# A Minibinder Against a Frankiaceae Ferredoxin

The target was a ferredoxin from Frankiaceae, represented by this sequence: MPFVITSACIDVKDGACLDGGCPADCIYTGGRKMYINPDECTECGACALRCPVGAAMLDEMVSEEEQEFIRSEELFFSEILPGRDEPIGDDPGGAAVVGKIDADSEFVANFKK

The starting design was a 93-residue minibinder: QRRQIRRVKNLFRSLFRRLMRLPPFRSLRRLFEFLLEQIEEFTEEQRDAFEEMVQDMQRNPPRSRREFLRRVRDFFRRGMRRAILRRFRRAHR

Backbone model:
């Protein structure tokens, strides 16, 4: 039951939702939104308390209309993203080590706000 | 209560010092600091469960960053779910 970042983050990426917000350092910078790695998430809830736009939430609380963001979060780390030769993977070492990804899952790249 | 908090904090600080000397765990400093702060907010039962996790890690140290994160996740899933939902609800007030 990991936390997921949903549509409220798309084209916002305030950075403040991540500023001191993930103790496990498992929130990564995509092109249009931030992404939580479900394989690294400890489910501590810190990101939901600190996100200024309310985008971070437990997957069980995601609306019926936004359920695809759950799979999108998983695919961001498991598929080969545009501009890369390998998936990011289930333990890439943390966002500070990996740096900005600046790509999106297919679902998020095509999402119409 | 205060004695349990002090005991569990000291045990966890010992694990923290041990793991911070190893490169895979250095990126987790913020998580260690976060957990150290959370011990005061746990119930007695939650602190017992957390202490058990720490003792297990002392006896059988995690071999990777991912394994450490998974053990912490197991603690949150097993022992903290109701408390997390309550905190999330308070943040929405």
């Amino acid at each position: 039951m990991p936390f997921v970042i949903t549509s409220a983050c798309i084209d916002v990426k305030d950075g403040a939702c991540l500023d001191g917000g993930c103790p496990a350092d498992c929130i990564y910078t995509g092109g249009r939104k931030m992404y939580i790695n479900p394989d690294e998430c400890t489910e501590c809830g810190a990101c939901a308390l600190r996100c200024p736009v309310g985008a971070a939430m437990l997957d069980e609380m995601v609306s019926e209309e936004e359920q695809e963001f759950i799979r999108s979060e998983e695919l961001f780390f498991s598929e080969i993203l545009p501009g890369r030769d390998e998936p990011i993977g289930d333990d890439p070492g943390g966002a500070a080590v990996v740096g900005k990804i600046d790509a999106d899952s297919e679902f998020v790249a095509n999402f119409k706000k | 209560q205060r004695r349990q908090i002090r005991r569990v904090k000291n045990l966890f600080r010992s694990l923290f010092r041990r793991l911070m000397r190893l490169p895979p765990f250095r990126s987790l400093r913020r998580l260690f600091e976060f957990l150290l702060e959370q011990i005061e907010e746990f119930t007695e039962e939650q602190r017992d469960a957390f202490e058990e996790m720490v003792q297990d890690m002392q006896r059988n140290p995690p071999r990777s960053r991912r394994e450490f994160l998974r053990r912490v996740r197991d603690f949150f899933r097993r022992g903290m779910r109701r408390a997390i939902l309550r905190r999330f609800r308070r943040a929405h007030r």

The site consisted largely of target loops, with the acidic D39, E40, E43, D90 and D91 lying alongside P23, T42 and C44. The binder approached it with helices 2 and 4, the latter presenting arginines and hydrophobic side chains and reaching as far as target A48, L49 and M61.

All structures and binding outcomes described here were computed, not measured. Each variant carried one substitution in the binder and was compared with the parent sequence, meaning the best design up to that point.

## 1. L36I

With L36I, engagement with the target was predicted to be preserved. Neither leucine nor isoleucine at this helix 2 position made a lasting contact with the target, so moving the branch point of the side chain apparently mattered little. The parent sequence was retained.

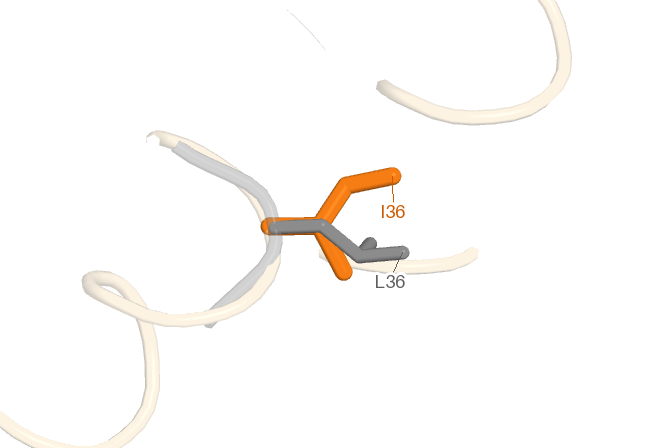
L36I is shown with the old side chain gray and the new one orange; target residues, blue in these close-ups, are too distant to appear. Dashes in these pictures mark polar contacts in a single prediction; the description keeps to bonds found in a majority of the models.

## 2. F76Y

F76Y produced tighter predicted binding than the parent sequence. In helix 4, phenylalanine had rested against target T42, E43 and C44. Tyrosine kept E43 and C44, while binder F88 gained contact with target L49. A ring with a polar tip may suit the neighborhood of a glutamate, although no hydrogen bond from the hydroxyl was seen. This variant became the parent sequence.

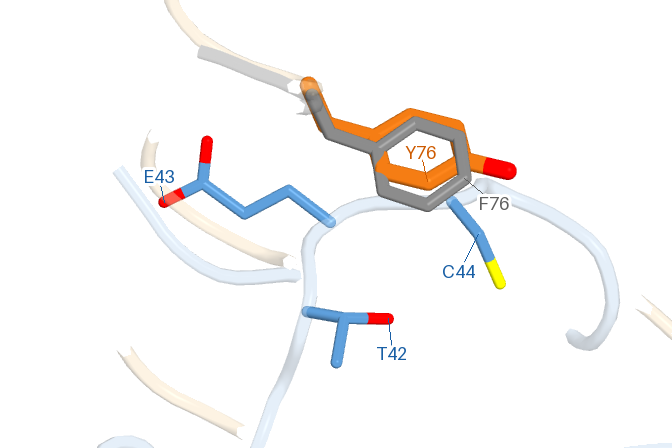
F76Y is shown with target T42, E43 and C44.

## 3. L85M

In the L85M variant, modelled recognition of the target was about equal to that of the parent sequence. The helix 4 leucine had touched target L58 and E60, whereas methionine lay against M61. Binder R81 also lost a salt bridge to target E43. One hydrophobic contact seemingly stood in for another, and the substitution was not kept.

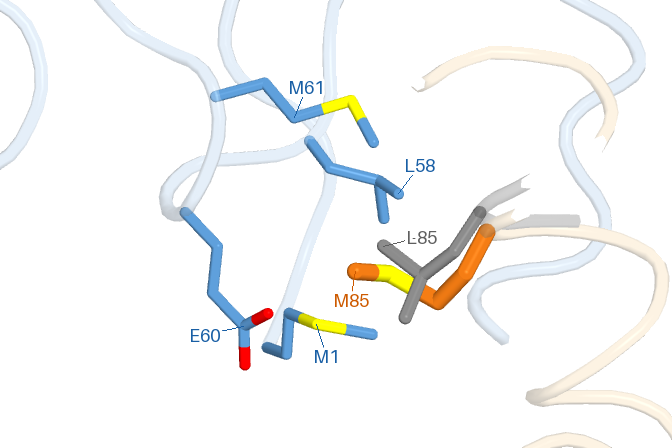
L85M is shown with target M1, L58, E60 and M61.

## 4. Y76A

After Y76A, the binder was expected to hold the target far more loosely than the parent sequence did. The ring that had covered target E43 and C44 was gone, and the complex could no longer be modelled with confidence. A methyl group was presumably too small to replace that surface, and Y76 stayed.

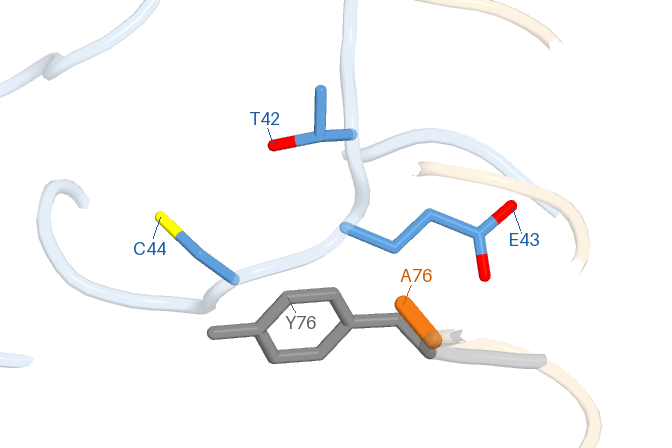
Y76A is shown with target T42, E43 and C44.

## 5. Y76D

Binding was evaluated for Y76D, which greatly hurt predicted affinity. Aspartate held none of tyrosine's contacts with target E43 and C44. Binder F34, L85 and R87 also parted from target A46, L58 and L49, respectively. Charge repulsion from E43 may have contributed, but the alanine result suggested that losing the ring was damaging enough. The parent sequence stood.

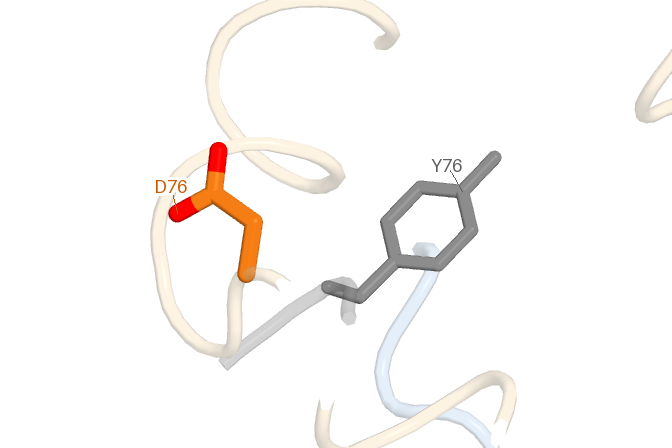
Y76D is shown with the old binder laid onto the new pose and no target residue near enough to draw.

## 6. R30T

With R30T, the binder was predicted to engage the target about as well as before. The helix 2 arginine had only grazed target L18, D19, G20 and P23, while the shorter threonine settled against P23. Neither the length nor the charge of arginine seemed essential here. The substitution was not adopted.

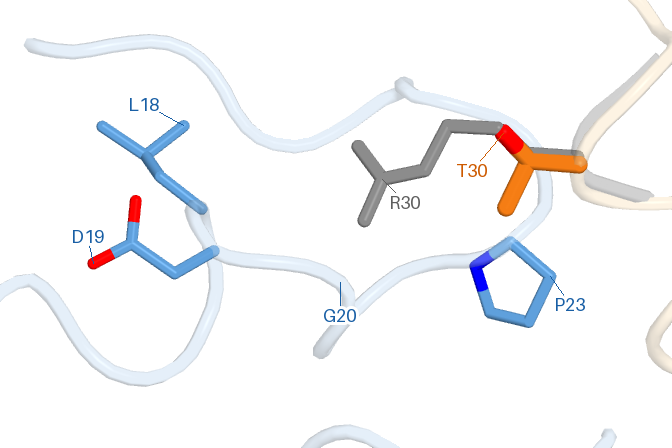
R30T is shown with target L18, D19, G20 and P23.

## 7. R89M

Compared with the parent sequence, R89M gave essentially equivalent computed binding. Both side chains, late in helix 4, leaned on target M61. Arginine had probably been using its hydrocarbon stem, a role that methionine could also fill. The parent sequence was unchanged.

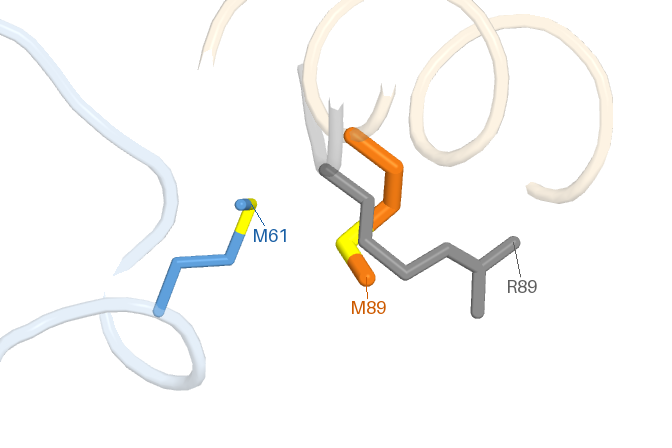
R89M is shown with target M61.

## 8. R65E

In the R65E variant, predicted recognition was far poorer than in the parent sequence. From helix 4, arginine had formed salt bridges with target E40 and D91, hydrogen-bonded to the backbone of A24 and touched G93. With glutamate, no reliable arrangement of the complex emerged. Placing a negative charge where a positive one had joined acidic residues was a plausible cause, and R65 was retained.

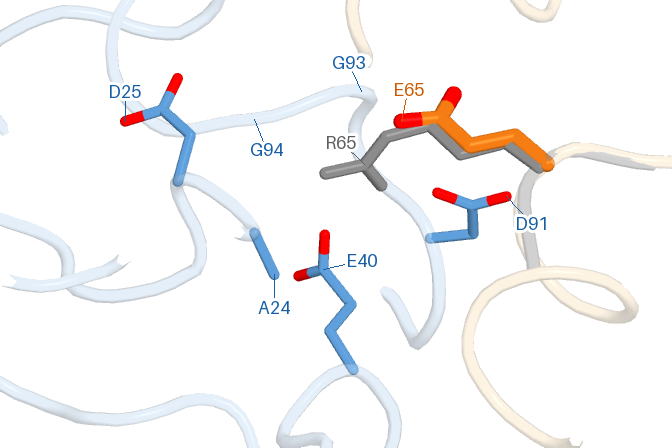
R65E, laid onto the earlier design's pose, is shown with target A24, D25, E40, D91, G93 and G94.

## 9. R65L

After R65L, the modelled hold on the target was much looser than that of the parent sequence. Leucine maintained none of arginine's links to target A24, E40, D91 and G93, and a new contact between binder L85 and target M61 did not compensate. Since a neutral residue also fared badly, the position appeared to need arginine's charge and hydrogen bonding, beyond merely avoiding repulsion. The substitution was discarded.

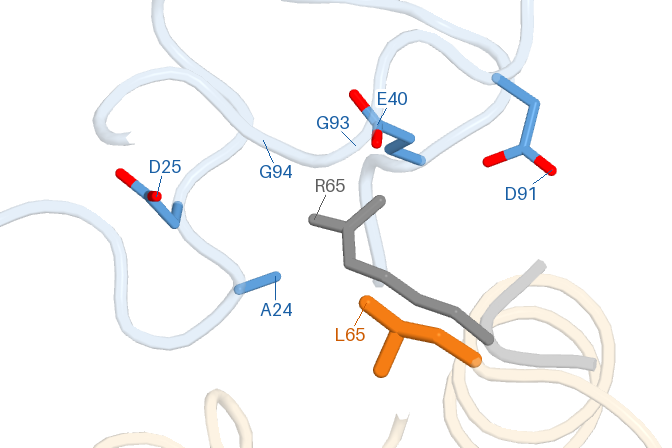
R65L is shown with target A24, D25, E40, D91, G93 and G94.

## 10. L31F

Binding was evaluated for L31F, which lowered predicted affinity. In helix 2, leucine had both packed against target P23 and shared a backbone-to-backbone hydrogen bond with it. Phenylalanine spread over P23, A24 and T42, but that bond disappeared. Binder L69 gained target A24, while binder F34 lost target A46. The larger ring may have displaced the helix from a close fit, and L31 stayed.

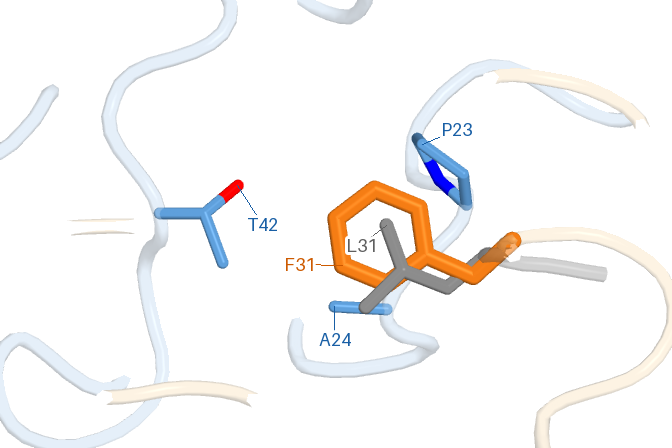
L31F is shown with target P23, A24 and T42.

## 11. R73Y

With R73Y, engagement was predicted to be impaired. Tyrosine preserved the helix 4 arginine's packing on target T42 and E43, but not its hydrogen bonds to the backbone of P38 and C41. Binder R77 also stopped packing against target E43. A guanidinium group can donate to several backbone carbonyls at once, which a single hydroxyl probably could not match. The parent sequence was kept.

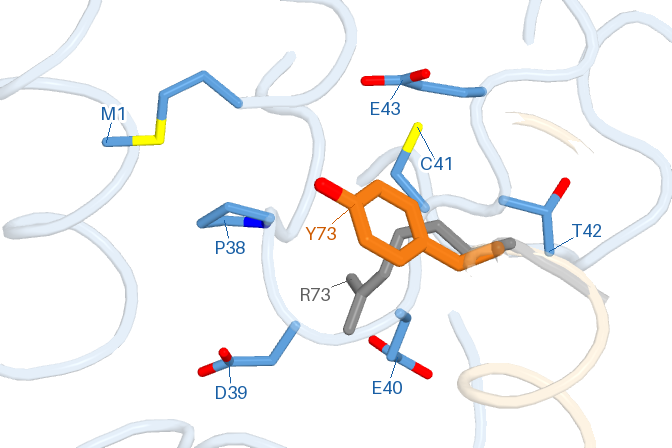
R73Y is shown with target M1, P38, D39, E40, C41, T42 and E43.

## 12. V72F

Relative to the parent sequence, V72F produced far looser predicted binding. Valine in helix 4 had sat against target T42, which phenylalanine scarcely reached despite its size. Binder F34 lost target A46, and binder Y76 lost target E43. The ring likely could not fit the space and pushed neighboring contacts apart. V72 was retained.

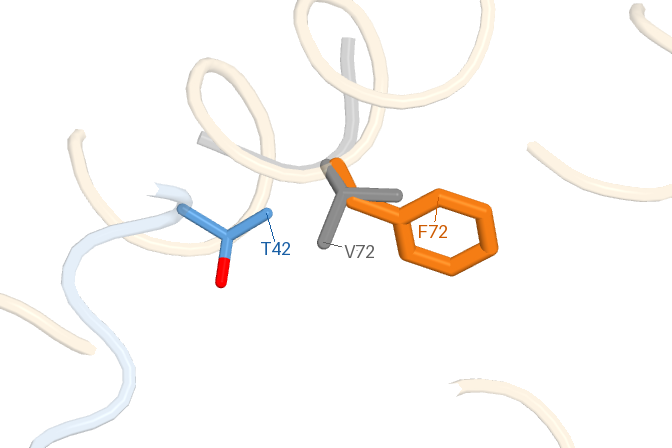
V72F is shown with target T42.

## 13. F88H

In the F88H variant, computed recognition was improved over the parent sequence. Phenylalanine, toward the end of helix 4, had packed against target F3, G45, A48 and L49. Histidine instead lay against M57, L58 and M61 and hydrogen-bonded to the backbone of L58.

Nearby contacts rearranged as well. Binder R87 gained a hydrogen bond to the backbone of target C44 and touched G45, and binder A91 met target A48. Meanwhile, binder R81 lost its salt bridge to target E43, and binder L85 left target L58 and E60. The smaller, polar ring may have let the helix end settle against exposed backbone. This variant, carrying F76Y+F88H, became the parent sequence.

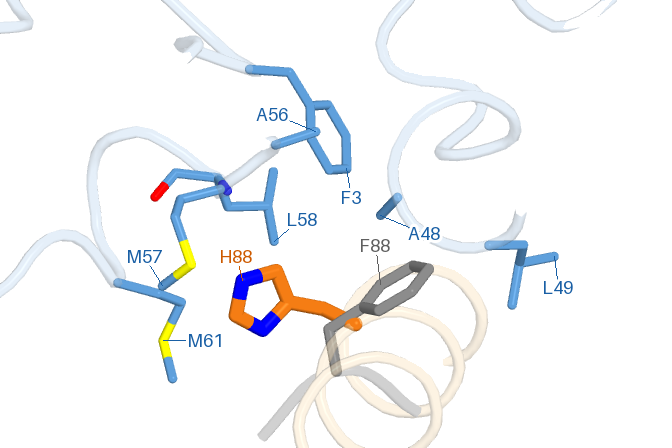
F88H is shown with target F3, A48, L49, A56, M57, L58 and M61.

## 14. S27T

After S27T, the binder was expected to hold on more loosely than the parent sequence. This loop serine had brushed target G93, and threonine brushed G93 and V97. Farther away, binder R73 and R87 lost hydrogen bonds to the backbone of target D39 and C44, and binder I84 left target L58, although binder L85 gained L58 and M61. The faint local contacts did not explain the result. S27 stayed.

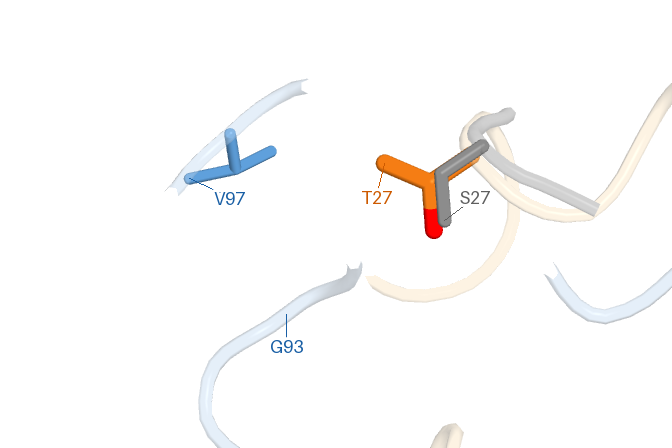
S27T is shown with target G93 and V97.

## 15. R2H

Binding was evaluated for R2H, which reduced predicted affinity. Neither residue at this helix 1 position stayed in contact with the target. Binder R81 regained its salt bridge to target E43 and binder L85 returned to target L58 and E60, while binder I84 lost target L58 and binder R87 lost target C44 and G45. No direct contact accounted for these shifts, though less positive charge facing an acidic target might have played a part. The substitution was dropped.

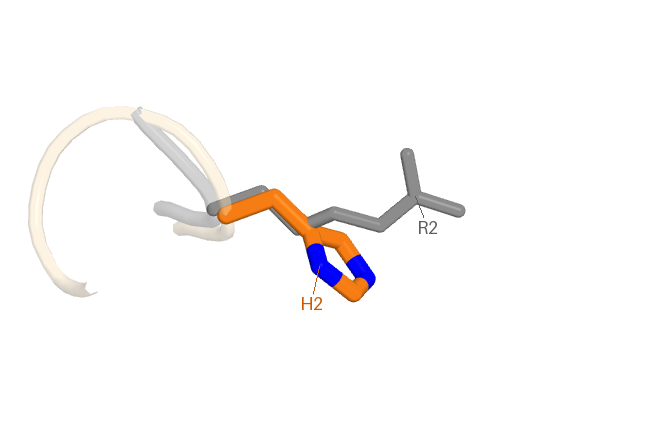
R2H is shown with no target residue close enough to draw.

## 16. R30W

With R30W, engagement was predicted to be severely impaired. Where arginine had skimmed target L18, D19, G20 and P23, tryptophan pressed on G20, C22 and P23. Binder R73 and R87 lost their hydrogen bonds to the backbone of target D39 and C44, and binder I84 lost target L58. Because threonine had been tolerated in an earlier parent sequence, rigid bulk was a likelier cause than lost charge. R30 was kept.

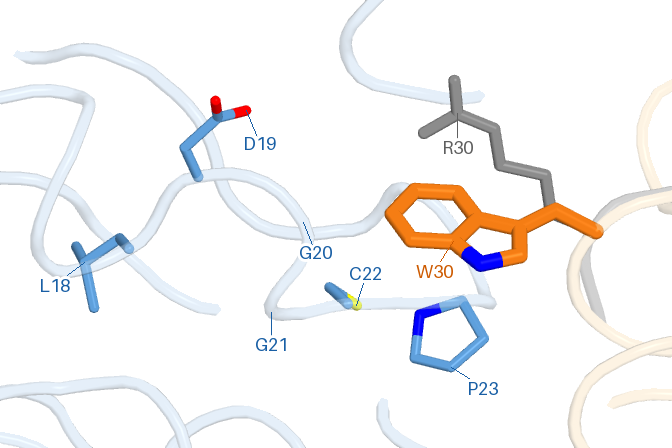
R30W is shown with target L18, D19, G20, G21, C22 and P23.

## The final design and what the target favored

The best design carried F76Y+F88H: QRRQIRRVKNLFRSLFRRLMRLPPFRSLRRLFEFLLEQIEEFTEEQRDAFEEMVQDMQRNPPRSRREFLRRVRDFYRRGMRRAILRRHRRAHR

Its interface was modelled with confidence, and it was predicted to bind far better than the starting design.

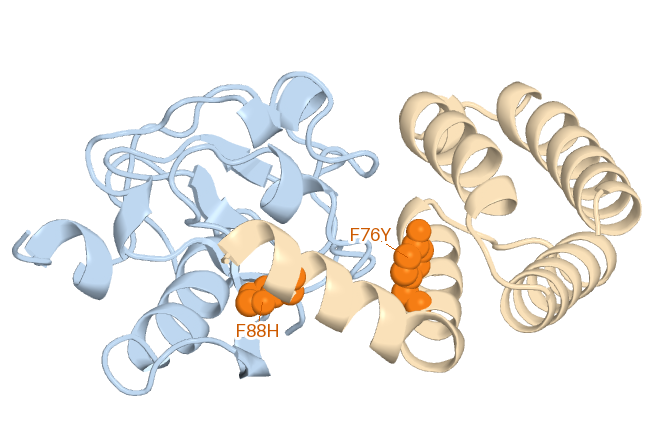
The final complex is shown with the target pale blue, the binder pale orange and the side chains that differ from the start as orange spheres.

The predictions favored a binder whose helix 4 met the acidic loops with arginines. R65 bridged target E40 and D91, and R73 bonded to the backbone of target P38, D39 and C41. Binder R66, R77 and R81 added salt bridges to target D90, E43 and E60, respectively, although these positions were never varied.

Around target P23 and T42 to C44, the models favored closely matched shapes: leucine at binder position 31, a compact valine at 72 and an aromatic ring at 76, preferably tyrosine. At 88 they preferred histidine, which combined packing with a hydrogen bond to the backbone of target L58. Binder positions 36, 85 and 89 tolerated the hydrophobic replacements tried.

The predictions argued against removing the arginines at 65 and 73, stripping the ring from 76, or placing bulky aromatics at 30, 31 and 72, even where these added local contacts. They also counseled care at the periphery, since S27T and R2H weakened predicted binding while making little or no contact with the target.